Reshaping a nanobody against a DUF7344 protein

The target was a DUF7344 domain-containing protein from Halobacteriales, an order of salt-loving archaea, and the sequence used may represent just one domain of it. Its site consisted of helices and a loop, rich in aspartate and glutamate, with a few aromatic side chains among the acids.

Target sequence: MATLDTIFDLFSKKRRRHALYYLDQQSGTVTVDEVVEYVANHENDATDETIPDEQYDRIELSLRQVHIPKTAEIDSIEYDRNEGEITIQGTPTEFDAIVTVAKVLEHAD

Starting nanobody (VHH) sequence: QLQLQESGPGLVKPSETLSLTCTVSGGSINPSALRWGWIRQPPGKGLEWIGHIGFEERTKYNPSLENRVTISVDTSKNQFSLKLSSVTAADTAVYYCARAVRVSGGEISIDYRGQGTLVTVSS

Structure prediction before any mutation:
């Protein structure tokens, strides 16, 4: 059971929030590569053709090394670092509600 | 888990429009905003990229086909489609729908592909 402090810490970084937005929409297994593309397209006003390769690679590195492992502190998210796979098995209702509110606040811009 | 399935007529008359639909299951087209596209393989030839639709429904097409191709998405049905107008016998091929992602080094890699559907353009 995640604590309130754990939940707020998960939402404290913009890049991690966008990973959580994608993962909340998924069930079953997804790849790190698809998370990276989602985050790259959604955290800024950018497209796949306007993000320089170096910036994209930095996003990927931070997601693989920091943010995705952090999301796996939620019991319903498992990260297989060797396969680059993330498995999602139904997130708690209160977590889903917080994601919904965060999405609204973040996209108001 | 993610699966892509092509559907549509296997026979199209010359000068008409080839129309195919890809149904995505085990994942959502919206709001992943990944790249959803079409490739084809004419008999005895290599794979040819047709085009894709990505973030914010932005399209990119093979320049050799771009004046005849439309790719669109229907998020309510979790489907995306290909329309290729003014077909000729040269458009006879196996057509595959695919999902693609950008990977390290700036390359585009296909990570999921359908089984393919043969479309014959026949007079």
């Amino acid at each position: 059971m995640a604590t309130l402090d754990t939940i707020f810490d998960l939402f404290s970084k913009k890049r991690r929030r966008h990973a959580l937005y994608y993962l909340d929409q998924q069930s079953g297994t997804v790849t790190v590569d698809e998370v990276v593309e989602y985050v790259a397209n959604h955290e800024n006003d950018a497209t796949d053709e306007t993000i320089p390769d170096e910036q994209y690679d930095r996003i990927e590195l931070s997601l693989r090394q920091v943010h995705i492992p952090k999301t796996a502190e939620i019991d319903s998210i498992e990260y297989d670092r060797n396969e680059g796979e993330i498995t999602i098995q139904g997130t708690p209702t209160e977590f889903d509600a917080i994601v919904t509110v965060a999405k609204v606040l973040e996209h108001a811009d | 888990q993610l699966q892509l399935q092509e559907s549509g007529p296997g026979l199209v008359k010359p000068s008409e429009t080839l129309s195919l639909t890809c149904t995505v299951s085990g994942g959502s087209i919206n709001p992943s905003a990944l790249r959803w596209g079409w490739i084809r393989q004419p008999p005895g030839k290599g794979l040819e990229w047709i085009g894709h639709i990505g973030f914010e429904e932005r399209t990119k097409y093979n320049p050799s086909l771009e004046n005849r191709v439309t790719i669109s998405v229907d998020t309510s049905k979790n489907q995306f489609s290909l329309k290729l107008s003014s077909v000729t016998a040269a458009d006879t091929a196996v057509y595959y729908c695919a999902r693609a992602v950008r990977v390290s080094g700036g390359e585009i890699s296909i990570d999921y592909r359908g089984q393919g559907t043969l479309v014959t353009v026949s007079s």

Every structure and binding outcome described here was predicted by computation, and none came from an experiment. Residues are numbered sequentially along each chain, not by an antibody scheme.

In the starting model, the binder's CDR1 loop placed Leu34 against target Glu34 and Glu37, while Arg35 formed salt bridges with target Glu37 and Asp48. In CDR2, Phe55 lay against target Asn41, His42 and Thr47. From CDR3, Arg99 paired with target Glu34, Val101 rested on target Asp33, and Arg102 paired with target Asp53. Each variant was made from, and compared with, the best design so far, called the baseline. All edits were to the binder.

Seemingly, the p.Gly106Lys variant had a lower predicted affinity than the baseline. Gly106 in CDR3 had only grazed target Asp53, and with lysine there the binder could not be placed confidently. A positive charge near an aspartate looks attractive, but glycine permits backbone turns that other residues resist, and the loop may have needed that freedom. The edit was dropped.

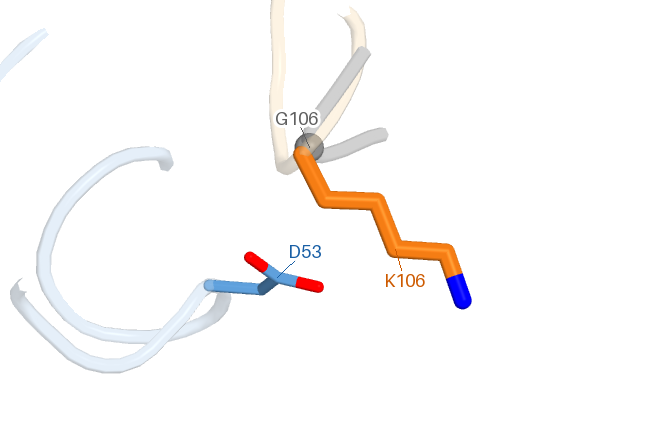
The p.Gly106Lys edit is shown near target Asp53, with the old residue in gray, the new one in orange and the target's residues in blue. These views use one predicted model apiece and draw its polar contacts as dashes; only those that persist from model to model count as bonds in the text.

My read on p.Ser32Gly/p.Arg102Tyr was a probable loss in modelled affinity. Ser32 in CDR1 had lightly touched target Tyr38 and His42. Arg102 had done much more: besides its salt bridge, it lay against target Tyr56, hydrogen-bonded to the backbone of target Asp48 and Ile51, and used its own backbone to bond with target Glu37 and Tyr56. The variant had no reliable pose and was set aside. Uncharged tyrosine probably could not sustain that network, although the glycine may also have contributed.

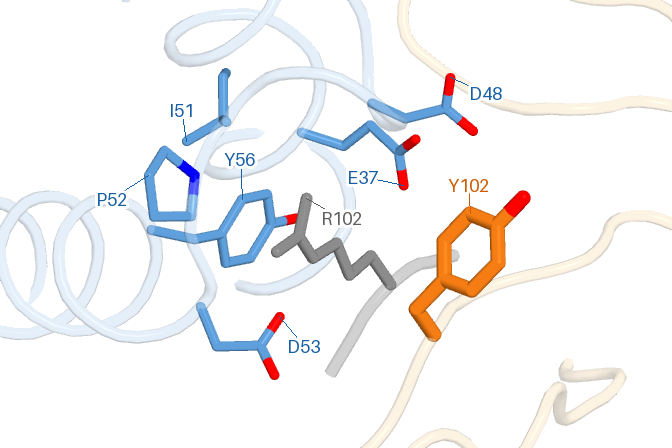
The p.Arg102Tyr edit is overlaid on the earlier pose, among target Glu37, Asp48, Ile51, Asp53 and Tyr56.

For p.Asn30Arg/p.Lys60Gln/p.Val103Gly versus the baseline, the predicted advantage went to the baseline. Binder Asn30, Lys60 and Val103 had made only glancing contact with target Gln25, Glu49 and Asp33, respectively, yet the variant's position on the target became uncertain. Such faint contacts did not explain the loss.

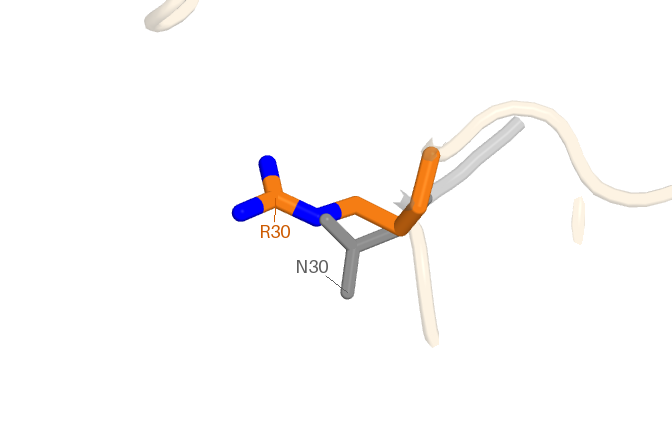
The p.Asn30Arg edit is overlaid on the earlier pose, with no target residue near enough to draw.

Introduced into this binder, p.Ser32Asp/p.Ser104His/p.Ser109Lys was an improvement for predicted binding. Where serine had hardly reached, Asp32 settled against target Tyr38 and His42 and made a backbone hydrogen bond to target Asn41. In CDR3, position 104 exchanged a hydrogen bond to target Glu60 for packing against target Asp57, while position 109 had no lasting contact before or after. The pose shifted, and binder Arg102 lost its backbone bond to target Glu37. Larger side chains may have filled the interface better, but no edit could be credited alone. This variant became the baseline.

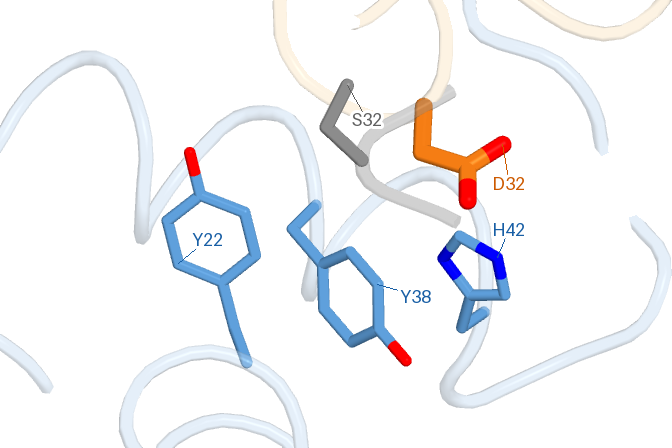
The p.Ser32Asp edit is shown with target Tyr22, Tyr38 and His42.

The way I saw it, p.Arg35Tyr/p.Phe55Asp/p.Lys109Pro was a large loss for computed binding. It removed the charge that paired Arg35 with target Glu37 and the Phe55 ring that covered target Asn41 and His42, and no convincing pose remained. Removing positive charges while adding a negative one plausibly suited this acidic surface poorly, and proline might also have distorted CDR3. None of the edits was kept.

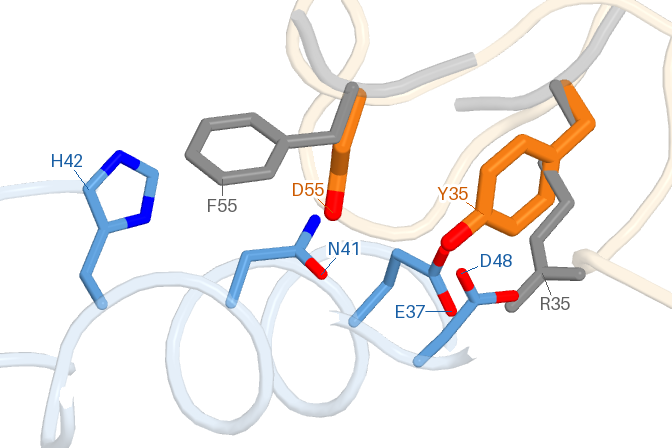
The p.Arg35Tyr/p.Phe55Asp edits are overlaid on the earlier pose, with target Glu37, Asn41, His42 and Asp48.

As a result of p.Arg102Lys, predicted affinity was lost. In the baseline, Arg102 bonded to the backbone of target Ile51, paired with target Asp53, and held target Tyr56 through packing and a backbone hydrogen bond. Lysine preserved the charge, but the complex could no longer be modelled with confidence. This single edit suggested that arginine's flat guanidinium group, which donates hydrogen bonds in several directions, mattered beyond its charge. Arginine stayed.

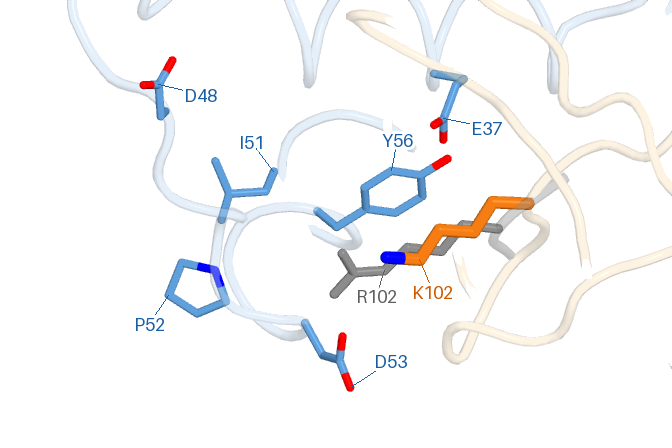
The p.Arg102Lys edit is shown among target Glu37, Asp48, Ile51, Asp53 and Tyr56.

The p.Phe55Asn variant's computed affinity seemed lower than the baseline's. Asparagine still rested against target Asn41 but gave up the contact with target His42. Elsewhere, binder Glu56 gained contact with target Thr47, and binder Arg102 recovered its backbone bond to target Glu37. These gains apparently did not make up for a broad aromatic ring beside the histidine, so Phe55 was retained.

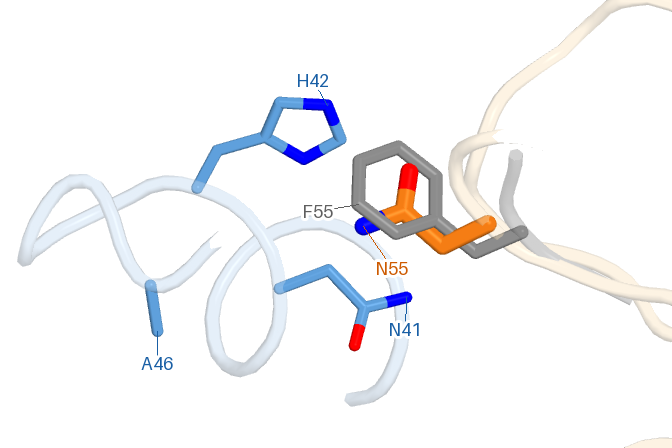
The p.Phe55Asn edit is shown with target Asn41, His42 and Ala46.

I read p.Pro31Leu as a probable gain in predicted affinity. Neither proline nor leucine at this CDR1 position touched the target consistently, so contacts offered no explanation. Proline restricts the backbone, and replacing it may have let neighbouring residues sit more comfortably. Leu31 joined the baseline.

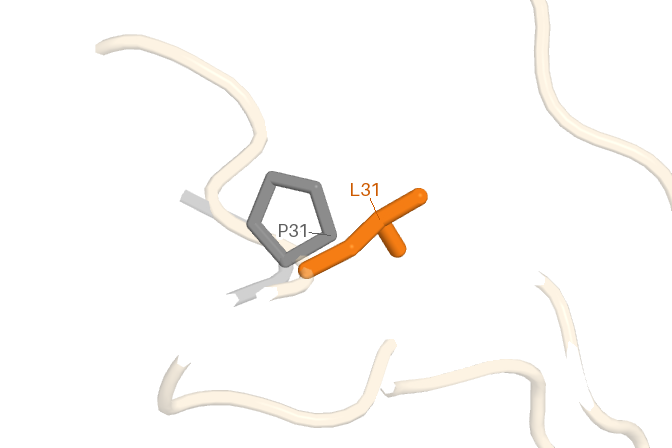
The p.Pro31Leu edit is shown with no target residue close enough to draw.

With p.Asp32Glu/p.Arg102Pro set against the baseline, the baseline held a large advantage in modelled binding. Asp32 had engaged target Tyr38, Asn41 and His42, and Arg102 had engaged target Ile51, Asp53 and Tyr56, whereas the variant found no dependable placement. Proline has neither a positive charge nor a backbone amide hydrogen, which made it the likelier cause, though the longer acid at position 32 was not tested separately.

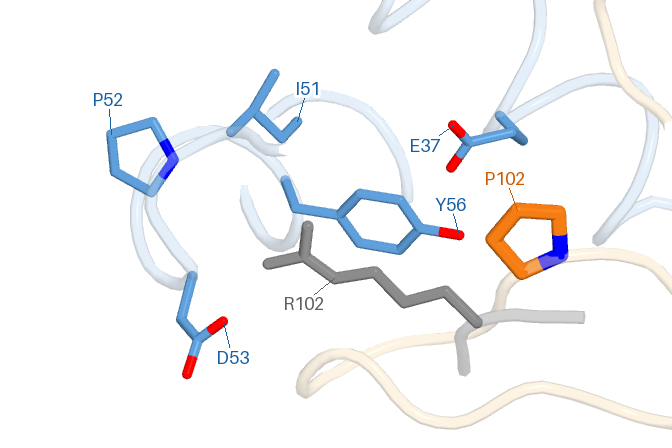
The p.Arg102Pro edit is shown with target Glu37, Ile51, Pro52, Asp53 and Tyr56.

Once introduced, p.Leu34Val/p.Arg58Lys/p.Arg102Ile was a severe setback for predicted binding. Leu34 had leaned on target Glu34, and Arg58 in CDR2 had bonded to the backbone of target Thr47 and Asp48. Both replacements were chemically similar but shorter, while isoleucine at position 102 could form no salt bridge with target Asp53. No trustworthy pose emerged, perhaps because reach and polar bonding were reduced together, and the baseline stood.

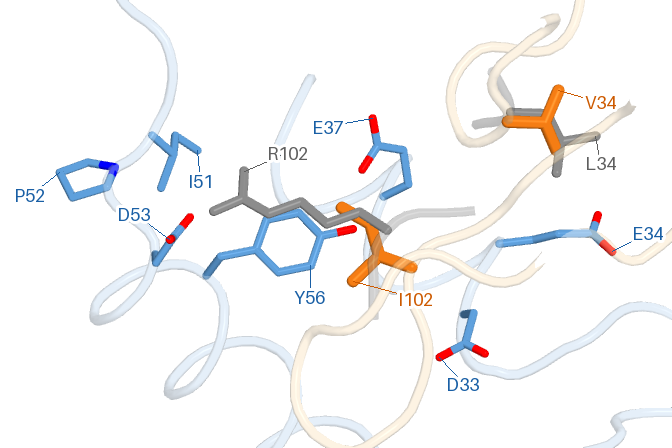
The p.Leu34Val/p.Arg102Ile edits are overlaid on the earlier pose, near target Glu34, Glu37, Ile51, Asp53 and Tyr56.

As I saw it, p.Ala33Asn/p.Phe55Asn/p.Arg102Met was a heavy loss for expected binding. Ala33 in CDR1 had nestled against target Tyr22 and Glu34, where asparagine may have been too large. The edit at position 55 had already fared poorly alone, and methionine offered much of arginine's length without its charge. The variant could not be positioned reliably and was discarded.

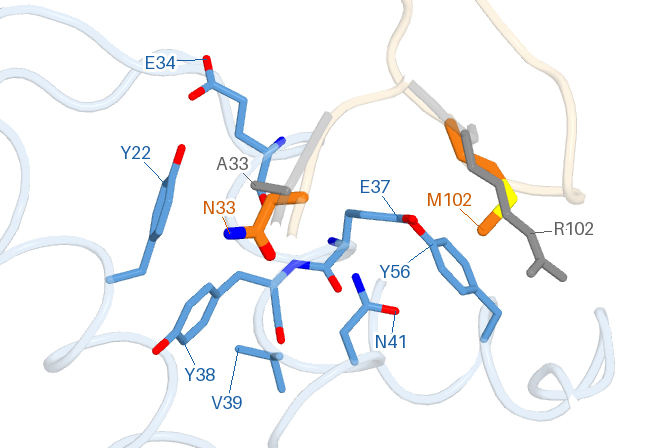
The p.Ala33Asn/p.Arg102Met edits are overlaid on the earlier pose, near target Tyr22, Glu34, Glu37, Tyr38 and Tyr56.

Through p.Val103Thr/p.Glu107Lys, computed affinity was gained. In CDR3, Thr103 sat against target Asp33, which valine had merely brushed, and Arg102 regained a backbone hydrogen bond to target Tyr56. Position 107 made no steady contact in either form. Threonine is about valine's size but more polar, which may have suited the aspartate, and the charge reversal may have improved long-range attraction to the acidic site. Their shares could not be separated, and both entered the baseline.

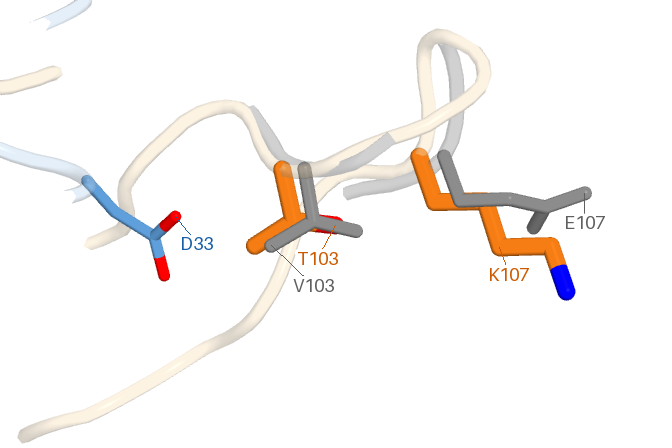
The p.Val103Thr/p.Glu107Lys edits are shown with target Asp33.

Seemingly, p.Asn30Ser/p.Leu34Ala/p.Arg35Leu lowered the predicted affinity. The hydrogen bond from Asn30 to target Tyr22, the packing of Leu34 against target Glu34 and the salt bridge from Arg35 to target Glu37 all gave way to marginal contacts. Binder Ala33 also lost target Tyr38, and binder Arg102 lost its bonds to target Ile51 and Asp53. Binder Asp32 gained hydrogen bonds to target Tyr38 and His42, and binder Arg99 settled against target Glu34, but apparently this was not enough. Trimming CDR1 seemed to disturb CDR3 as well, and the edits were left behind.

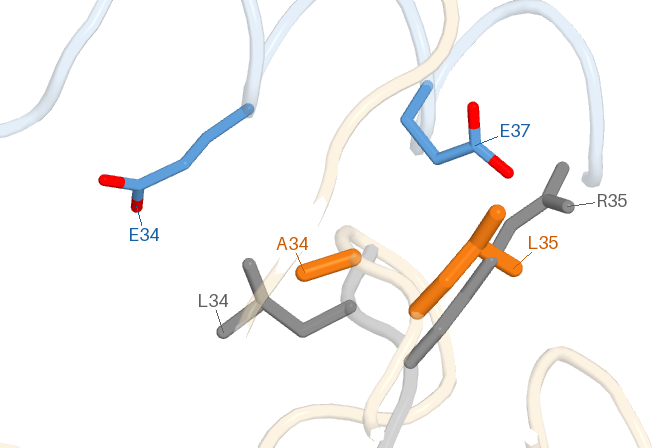
The p.Leu34Ala/p.Arg35Leu edits are shown with target Glu34 and Glu37.

My read on p.Glu56Arg/p.Thr103Val was probably no real difference in modelled affinity. In CDR2, Glu56 had lacked a stable partner, whereas Arg56 formed a salt bridge with target Asp48 and bonded to the backbone of target Thr47. Meanwhile, the restored Val103 only skimmed target Asp33, and binder His104 lost a hydrogen bond to target Glu60. Gains and losses may have cancelled, or each may have mattered little. The baseline was unchanged.

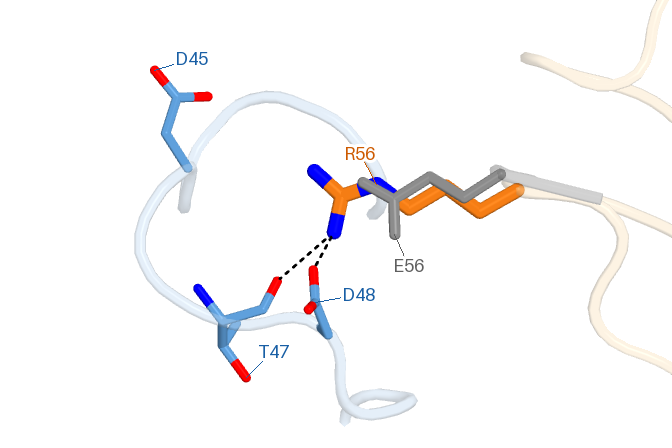
The p.Glu56Arg edit is shown with target Asp45, Thr47 and Asp48.

For p.Ala33Trp/p.Thr103Lys/p.His104Asn versus the baseline, predicted binding strongly favored the baseline. Ala33 had fitted among target Tyr22, Glu34 and Tyr38, Thr103 had met target Asp33, and His104 had hydrogen-bonded to target Asp57 and Glu60. The variant had no well-defined pose. Tryptophan probably crowded the space around alanine's methyl group, although the CDR3 edits could also have done harm.

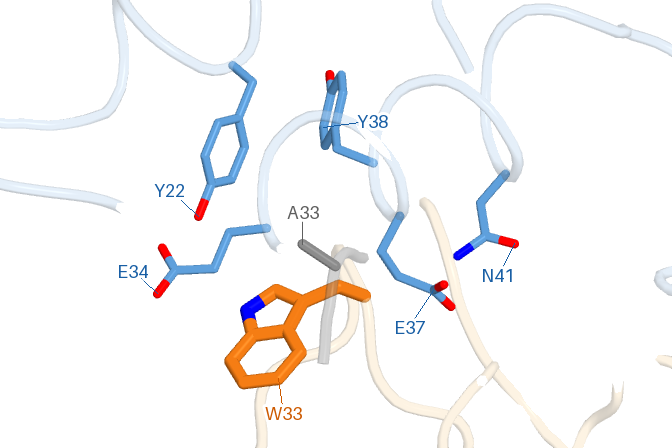
The p.Ala33Trp edit is overlaid on the earlier pose, among target Tyr22, Glu34, Glu37, Tyr38 and Asn41.

Brought into this binder, p.Ala33Val/p.Val101Trp/p.His104Tyr was a major setback for computed binding. Each edit enlarged a residue already in contact: Ala33 beside the target's tyrosines, Val101 on target Asp33, and His104 at target Asp57 and Glu60. The binder could no longer be located confidently on the target. Excess bulk was a reasonable inference, without singling out one position, and none of the edits was carried forward.

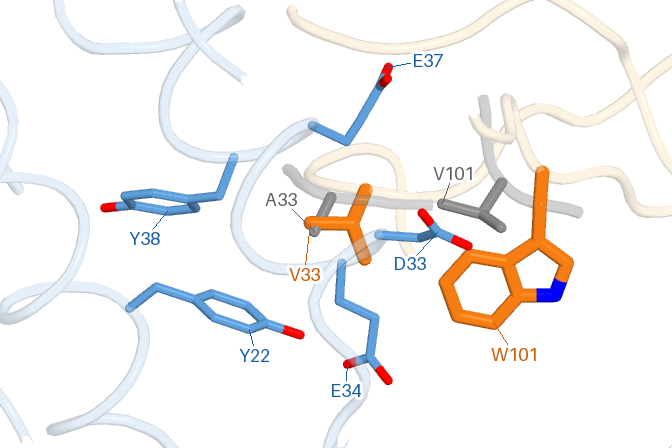
The p.Ala33Val/p.Val101Trp edits are overlaid on the earlier pose, with target Tyr22, Asp33, Glu34, Glu37 and Tyr38.

The way I saw it, p.Asp32Leu was a loss for predicted binding. Like aspartate, leucine lay against target Tyr38 and His42 and kept the backbone bond to target Asn41, so the local contacts did not account for the result. Farther away, binder Thr103 lost its packing against target Asp33, possibly reflecting a subtle change in fit. Asp32 was kept.

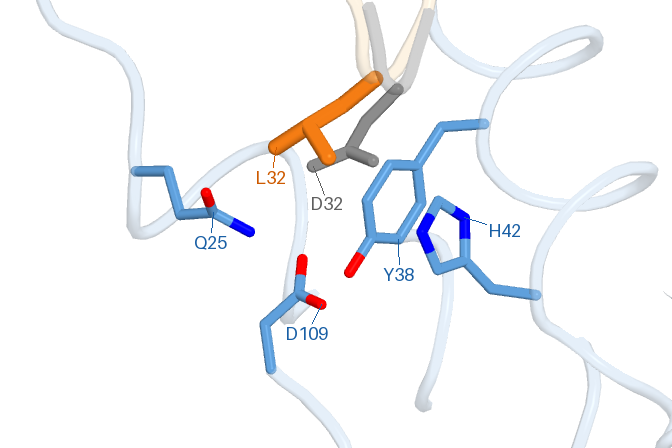
The p.Asp32Leu edit is shown with target Gln25, Tyr38, His42 and Asp109.

The best design overall carried p.Pro31Leu/p.Ser32Asp/p.Val103Thr/p.Ser104His/p.Glu107Lys/p.Ser109Lys. It was predicted to bind far better than the starting nanobody, with moderate confidence in its modelled interface.

Final sequence: QLQLQESGPGLVKPSETLSLTCTVSGGSINLDALRWGWIRQPPGKGLEWIGHIGFEERTKYNPSLENRVTISVDTSKNQFSLKLSSVTAADTAVYYCARAVRTHGGKIKIDYRGQGTLVTVSS

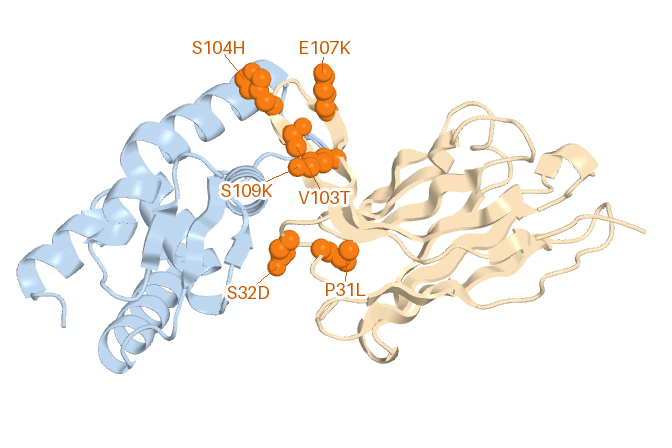
The final complex is shown with the target in pale blue, the binder in pale orange and the side chains that differ from the start as orange spheres.

In CDR3, the predictions favored arginine at position 102, reaching target Ile51, Asp53 and Tyr56. Every variant that replaced it fared worse, although only lysine was tested alone. Around it, the preferred design placed compact Val101 and Thr103 against target Asp33 and a hydrogen-bonding His104 at target Asp57 and Glu60. Lysines at positions 107 and 109 accompanied predicted gains without steady contact, but were never isolated.

In CDR1, the predictions favored leucine over proline at position 31 and aspartate over leucine at position 32. The preferred loop also kept polar Asn30 for target Tyr22, small Ala33 beside target Tyr22 and Tyr38, hydrophobic Leu34 against target Glu34, and positive Arg35 for target Glu37. In CDR2, aromatic Phe55 covered target Asn41 and His42, while Arg58 bonded to the backbone of target Asp48. The predictions argued against replacing Arg102, removing the Phe55 ring, trimming the CDR1 contacts together, or adding bulk at several snug positions at once. They also cautioned against adding positive charge wherever a target acid lay nearby, since at binder position 106 glycine was favored over lysine.